Researcher: How does the starting antibody Fv sit on its target, a Roadblock/LC7 domain-containing protein from Candidatus Altarchaeota?

Target: MPESKKESLLRVLKELASIGDIEGSAIVTRDGLLIASDLSADIDAETLAAMSATMVGAAETAVSELKRGTVERVIAEGEQTKLITTGAGPNAVLVSMVNKSANLGLILVEMKRTAHMIEKEME

Starting design: VH: QVQLVQSGAEVKKPGASVKVSCKAFGYTFTSYTIHWVRQAPGQGLEWVGWIFPKIGITNYAQKFQGRVTMTRDTSISTAYMELSRLRSDDTAVYYCARGNPDTQGFDIWGQGTMVTVSS VL: DIQMTQSPSSVSASVGDRVTIACRASESVFFLLNWYQQRPGKAPQLLIYAASSLHSGVPSRFSGSGSGTDFTLTINSLQPEDFATYYCQQSLKLPATFGGGTKLEIK

In silico complex, binder last:
Amino acid sequence: MPESKKESLLRVLKELASIGDIEGSAIVTRDGLLIASDLSADIDAETLAAMSATMVGAAETAVSELKRGTVERVIAEGEQTKLITTGAGPNAVLVSMVNKSANLGLILVEMKRTAHMIEKEME
Amino acid sequence: QVQLVQSGAEVKKPGASVKVSCKAFGYTFTSYTIHWVRQAPGQGLEWVGWIFPKIGITNYAQKFQGRVTMTRDTSISTAYMELSRLRSDDTAVYYCARGNPDTQGFDIWGQGTMVTVSS
Amino acid sequence: DIQMTQSPSSVSASVGDRVTIACRASESVFFLLNWYQQRPGKAPQLLIYAASSLHSGVPSRFSGSGSGTDFTLTINSLQPEDFATYYCQQSLKLPATFGGGTKLEIK
């Protein structure tokens, strides 16, 4: 049976999770709708989707109004985790929850690669 | 049993407001979105807006912006839609529906609430 | 807003027939396309999500296909209870938008 587009996106998220230090990831629309997720049951997927879209939209507005280029990513650093978003084409955002001790450089590189794969699946 | 149960039919005059309730049973109310969709007699389906009950954030279709308010009371697992400044073309059945993150669809619907706006 | 166009607007068929219903989006919605069945006097019910996945409890005679802008709902071996109106709906962008519906009449 050929892999559906949704199954392909789920596989991409599971591959991202395999590098370690990623507690979970989701693909969301820029309007805050969930497209696909790889999250443990204790993470509220709908909250993650809605708030990530709001966060990205605000950052994009801020950077554009300040005339300092475009937003590459948004990082919110909490006490126990980091919430990292990156754009995955004009319609989608990749969001990951990353543990506090993570090697951020590696995570950002892998998220950018993953976001490109997502964009291609959604073209 | 998972279900959404809505308040009863309403008859209103133009200019009035209506508040429709939608009570959830059999699932964790705060884990799913609630969408409101209306259907005018003999017509198709029209999305009005949504609320995420856990944190109370909302999004409304542009044509309803300024006239609709969606709220919830998580202590009784109930969502509400209030539509103000009613017009005759607001006559419709108003449905609440659960948005399911696993299916990305509206997998549970209320029975609908007929709102009739007439002079 | 993403416009959803269904065709045909109505179809008449006999029990046992195969029926197809088309849905076209004004721009790509990828696989973010759902199908609903609405029986007379009842609320809609989810049939197909993510273009091709059957919702729990939906008979296997229903199937969905397509991606991007063009989608199809197929009913194999039509049954009397399949008399209803069918709607497609995209979930890529808000507002969520529905097709105009296809009324299926059983001869």

Modeller: All structures and outcomes here are computed, not measured, so real binding may differ. Numbering runs sequentially along each chain, and binder residues are marked heavy or light.

Heavy Phe52 and Pro101 meet target Glu46, while heavy Lys54 pairs with target Asp44. Light Phe31 lies against the target helix bearing Lys5, Lys6 and Leu9, and light Leu94 against target loop residues Asp31 and Leu33. This design is our first reference.

Researcher: What about heavy F52H/Q104P with light K93Y? Heavy Phe52 touches target Glu46 and Thr47, heavy Gln104 hydrogen-bonds to target Lys6, and light Lys93 grazes target Asp31 and Asn91.

Modeller: The mutant ranks far lower. It cannot be placed reliably, so there are no contacts to explain why.

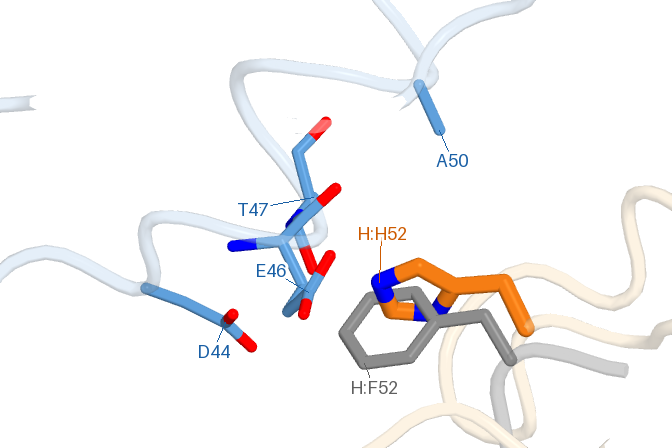
Heavy F52H near target Asp44, Glu46, Thr47 and Ala50, with the old side chain gray, the new orange and target residues blue. Each close-up shows one of several predicted models, with close polar atoms joined by dashes; the text counts only contacts that most of the models share.

Researcher: And heavy P101R/Q104L with light Y49Q? Both heavy residues touch target Leu34, while light Tyr49, in the framework, has no lasting contact.

Modeller: Computed binding goes down. Heavy Arg101 forms a salt bridge with target Glu46 and heavy Leu104 meets target Leu33, but target Lys6 loses both that glutamine's hydrogen bond and light Phe31. The losses may outweigh the gains.

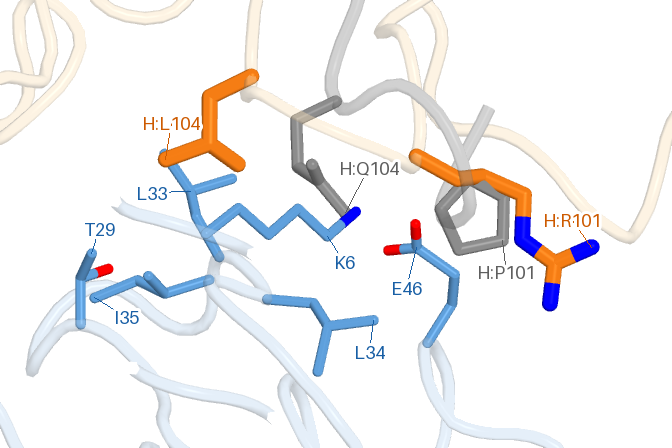
Heavy P101R/Q104L with target Lys6, Leu33, Leu34 and Glu46.

Researcher: What of heavy F52H/I57M with light S91V? Heavy Phe52 rests on target Glu46 and Thr47, heavy Ile57 skims target Met51, and light Ser91 brushes target Thr29 and Leu33.

Modeller: This ranks higher and becomes the reference. Heavy His52 hydrogen-bonds to the target Glu46 backbone and, with heavy Met57, reaches target Ala50; light Val91 stays peripheral. A polar ring may suit this helix, though no change is isolated.

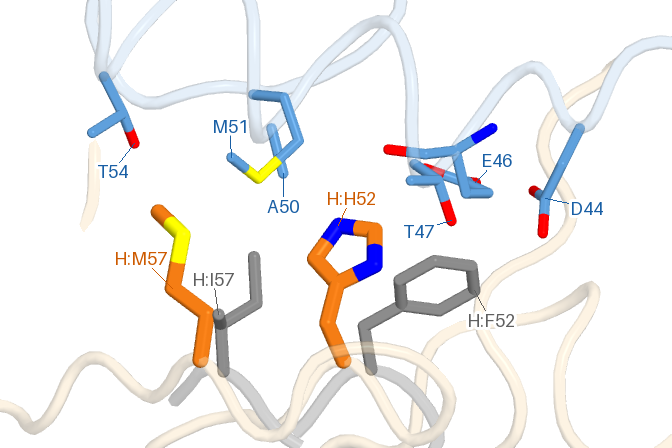
Heavy F52H/I57M beside target Glu46, Thr47, Ala50 and Met51.

Researcher: And heavy T33A with light L32F/K93H? Heavy Thr33 touches target Glu46, light Leu32 meets target Ile35, and light Lys93 has only glancing contacts.

Modeller: It scores far below the reference. Light Phe32 keeps target Ile35 and light His93 hydrogen-bonds to target Asn91, but heavy Ala33 scarcely reaches target Glu46, which may contribute.

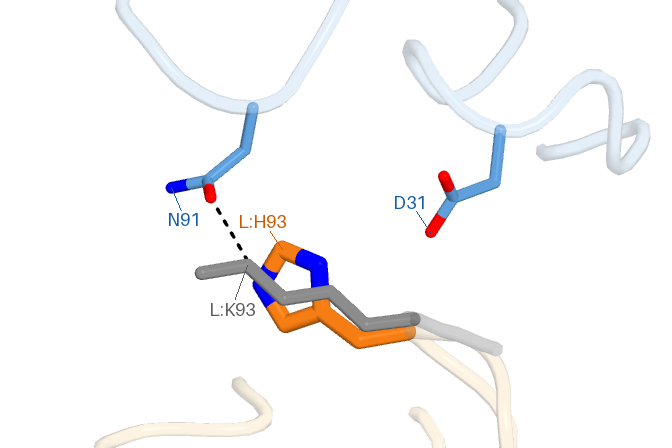
Light K93H near target Asp31 and Asn91.

Researcher: Heavy K54F/Q104P replaces the partner of target Asp44 and a glutamine now hydrogen-bonded to the target Leu34 backbone. What follows?

Modeller: The calculation strongly disfavors it. Both interactions vanish, leaving faint contacts. That is the likely cost, since phenylalanine has no charge and proline cannot donate a hydrogen bond.

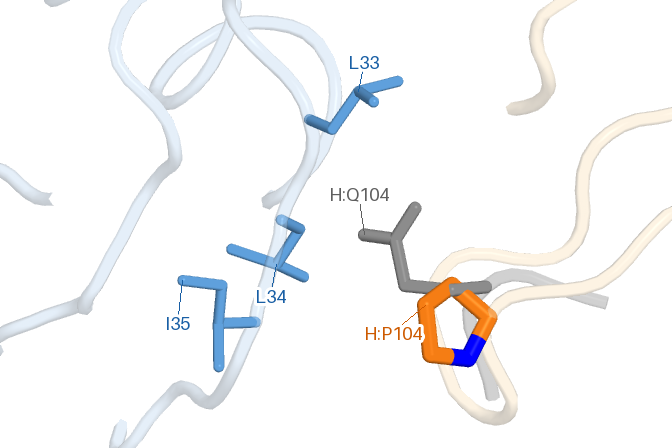
Heavy Q104P beside target Leu33, Leu34 and Ile35.

Researcher: How about heavy G99N with light S53F? The glycine hardly reaches target Glu46, and the serine has no stable contact.

Modeller: Computed binding goes up, making this the reference. Heavy Asn99 hydrogen-bonds to target Glu46, light Phe53 covers target Ser4, Lys6 and Glu7, and heavy His52 gains a hydrogen bond to target Thr47. Either change could help by engaging an underused position.

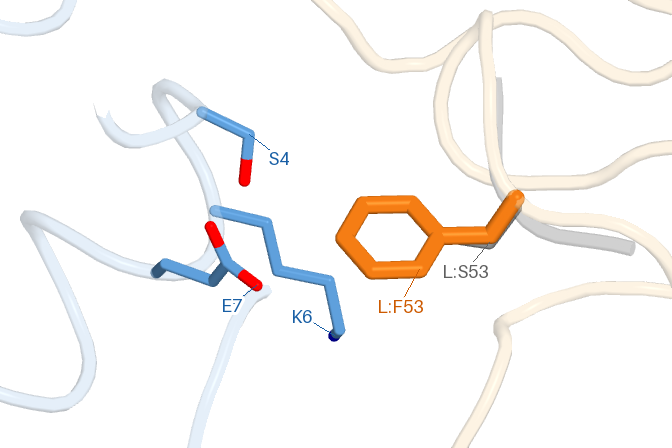
Light S53F with target Ser4, Lys6 and Glu7.

Researcher: And heavy H52Q/M57H with light L94K? The histidine bonds to target Glu46 and Thr47, the methionine touches target Ala50, and the leucine lies against target Asp31 and Leu33.

Modeller: It ranks much lower. Heavy Gln52 lacks those hydrogen bonds, heavy His57 shifts to target Thr54, and light Lys94 loses target Leu33. Both polar and hydrophobic losses plausibly matter.

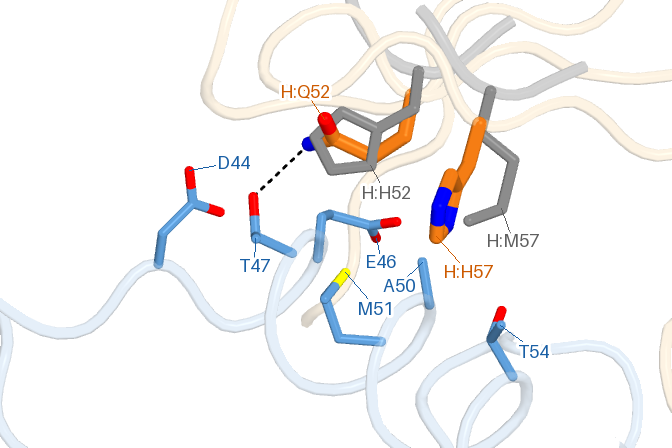
Heavy H52Q/M57H near target Glu46, Thr47, Ala50 and Thr54.

Researcher: What does heavy T103I do? The threonine has no persistent target contact.

Modeller: It scores above the reference and replaces it. The isoleucine has no persistent contact either, but heavy Thr33 gains a backbone hydrogen bond to target Glu46, and heavy Gln104 shifts its packing from target Leu34 to Leu33. The effect may be indirect, through loop shape.

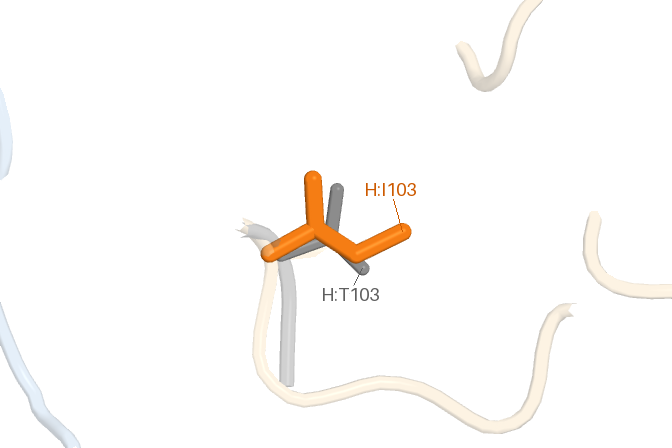
Heavy T103I, with no target residue close enough to draw.

Researcher: And heavy K54F/D102R? The lysine pairs with target Asp44, and the aspartate's backbone hydrogen-bonds to target Lys6.

Modeller: Computed binding drops sharply. The binder sits differently, with heavy Phe54 at target Asn91 and heavy Arg102 salt-bridged to target Glu60. The altered charges may undermine the earlier arrangement.

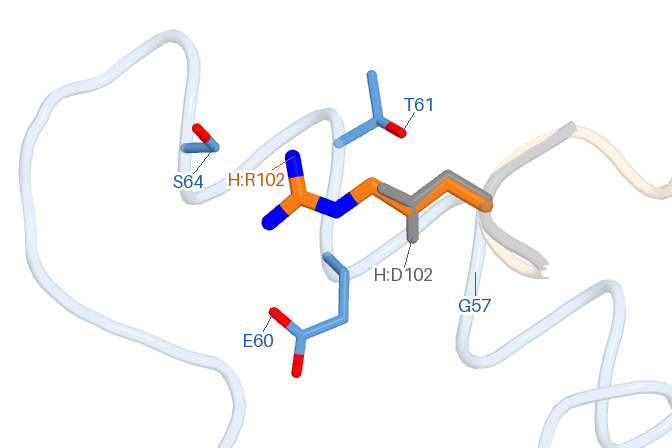
Heavy D102R near target Glu60, Thr61 and Ser64, with the old binder laid onto the new pose.

Researcher: What about light V91Y, where valine just brushes target Thr29 and Leu33?

Modeller: It is disfavored by the calculation. The tyrosine contacts target Leu33, but heavy Gln104 loses that residue and heavy Thr33 loses its backbone bond to target Glu46. The ring may crowd its neighbors.

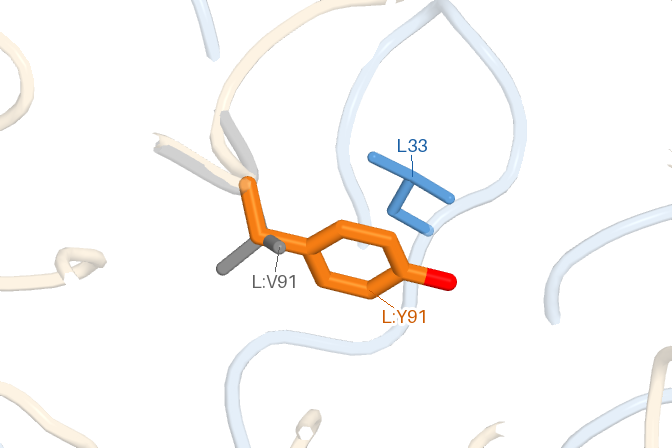
Light V91Y beside target Leu33.

Researcher: And light F31L/F53I/V91T? Light Phe31 touches target Lys5, Lys6, Leu9 and Ile35, light Phe53 covers target Ser4, Lys6 and Glu7, and light Val91 is peripheral.

Modeller: The mutant scores far below the reference. Light Leu31 keeps only target Lys5, light Ile53 disengages, and light Thr91 stays peripheral. Smaller aliphatic groups probably cannot cover this helix as the rings do.

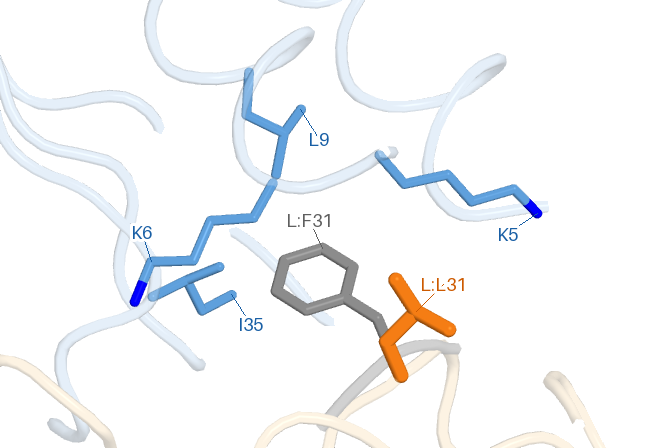
Light F31L with target Lys5, Lys6, Leu9 and Ile35.

Researcher: What of heavy P101N with light F53S/L94I? The old residues meet target Glu46, the target Lys6 patch, and target Asp31 and Leu33, respectively.

Modeller: It ranks far lower. Heavy Asn101 adds target Leu34, but light Ser53 loses its patch, light Ile94 loses target Leu33, and heavy Asn99 no longer bonds to target Glu46. Any of these losses could contribute.

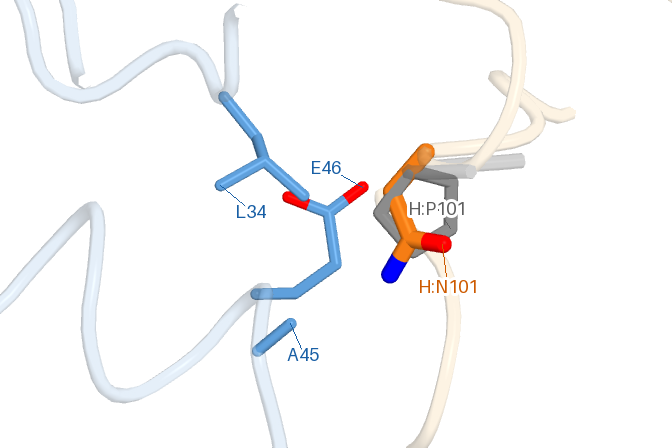
Heavy P101N near target Leu34, Ala45 and Glu46.

Researcher: And heavy T33Y? The threonine hydrogen-bonds to target Glu46 through both backbone and side chain.

Modeller: Computed binding goes down. The tyrosine bonds to the target Gly32 backbone but gives up the side-chain bond to target Glu46, and light Phe53 loses target Lys6. Threonine's hydroxyl seems better placed.

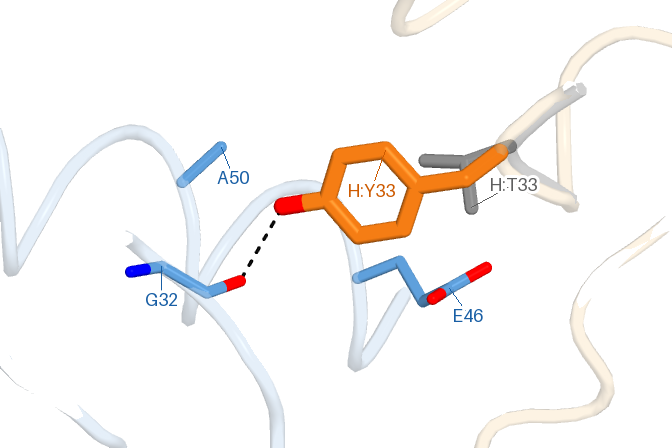
Heavy T33Y beside target Gly32, Glu46 and Ala50.

Researcher: How about heavy M57R with light F30R/L94K? The methionine now touches target Met51 and Thr54, the phenylalanine target Asn91 and Met122, and the leucine target Asp31 and Leu33.

Modeller: The calculation heavily disfavors it and yields no dependable placement. Positive charges may suit these partly hydrophobic patches poorly, but no contacts confirm that.

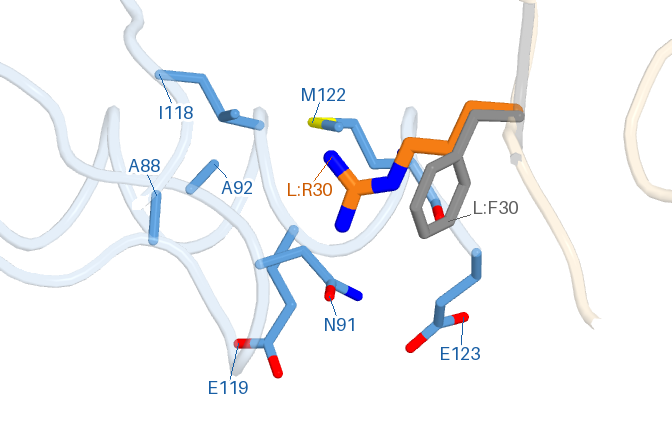
Light F30R near target Asn91, Met122 and Glu123, with the mutant laid onto the earlier design's pose.

Researcher: Which design ranks highest overall?

Modeller: The one carrying heavy F52H/I57M/G99N/T103I and light S53F/S91V. It scores far above the start, with a confidently predicted interface.

Final design: VH: QVQLVQSGAEVKKPGASVKVSCKAFGYTFTSYTIHWVRQAPGQGLEWVGWIHPKIGMTNYAQKFQGRVTMTRDTSISTAYMELSRLRSDDTAVYYCARNNPDIQGFDIWGQGTMVTVSS VL: DIQMTQSPSSVSASVGDRVTIACRASESVFFLLNWYQQRPGKAPQLLIYAASFLHSGVPSRFSGSGSGTDFTLTINSLQPEDFATYYCQQVLKLPATFGGGTKLEIK

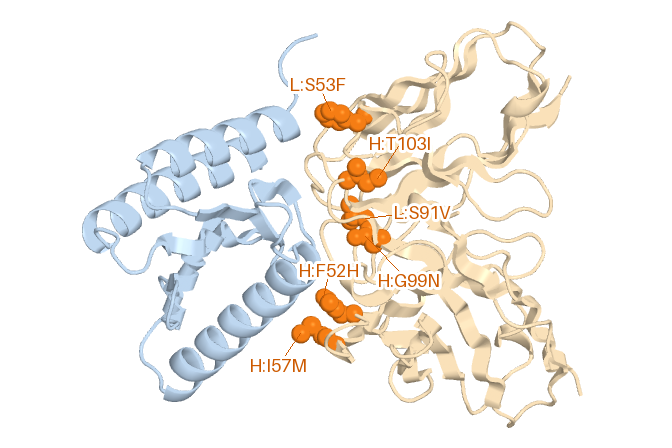
The final complex, with the target pale blue, the binder pale orange and side chains that differ from the start as orange spheres.

Researcher: What does this target want from a binder?

Modeller: The predictions favor hydrogen-bonding partners around target Glu46 and Thr47, namely heavy Thr33, His52 and Asn99. They also favor positive heavy Lys54 opposite target Asp44, and heavy Gln104 bonding to the target Leu34 backbone.

Elsewhere they prefer nonpolar surfaces: aromatic light Phe31 and Phe53 around target Lys6, light Phe30 at target Met122, light Leu94 on target Leu33, and heavy Ile55 and Met57 by target Met51.

They disfavor tyrosine at heavy 33 or light 91. Shrinking the light-chain rings, adding charge at the nonpolar contacts and placing proline at heavy 104 also look best avoided, though that evidence comes only from combined changes.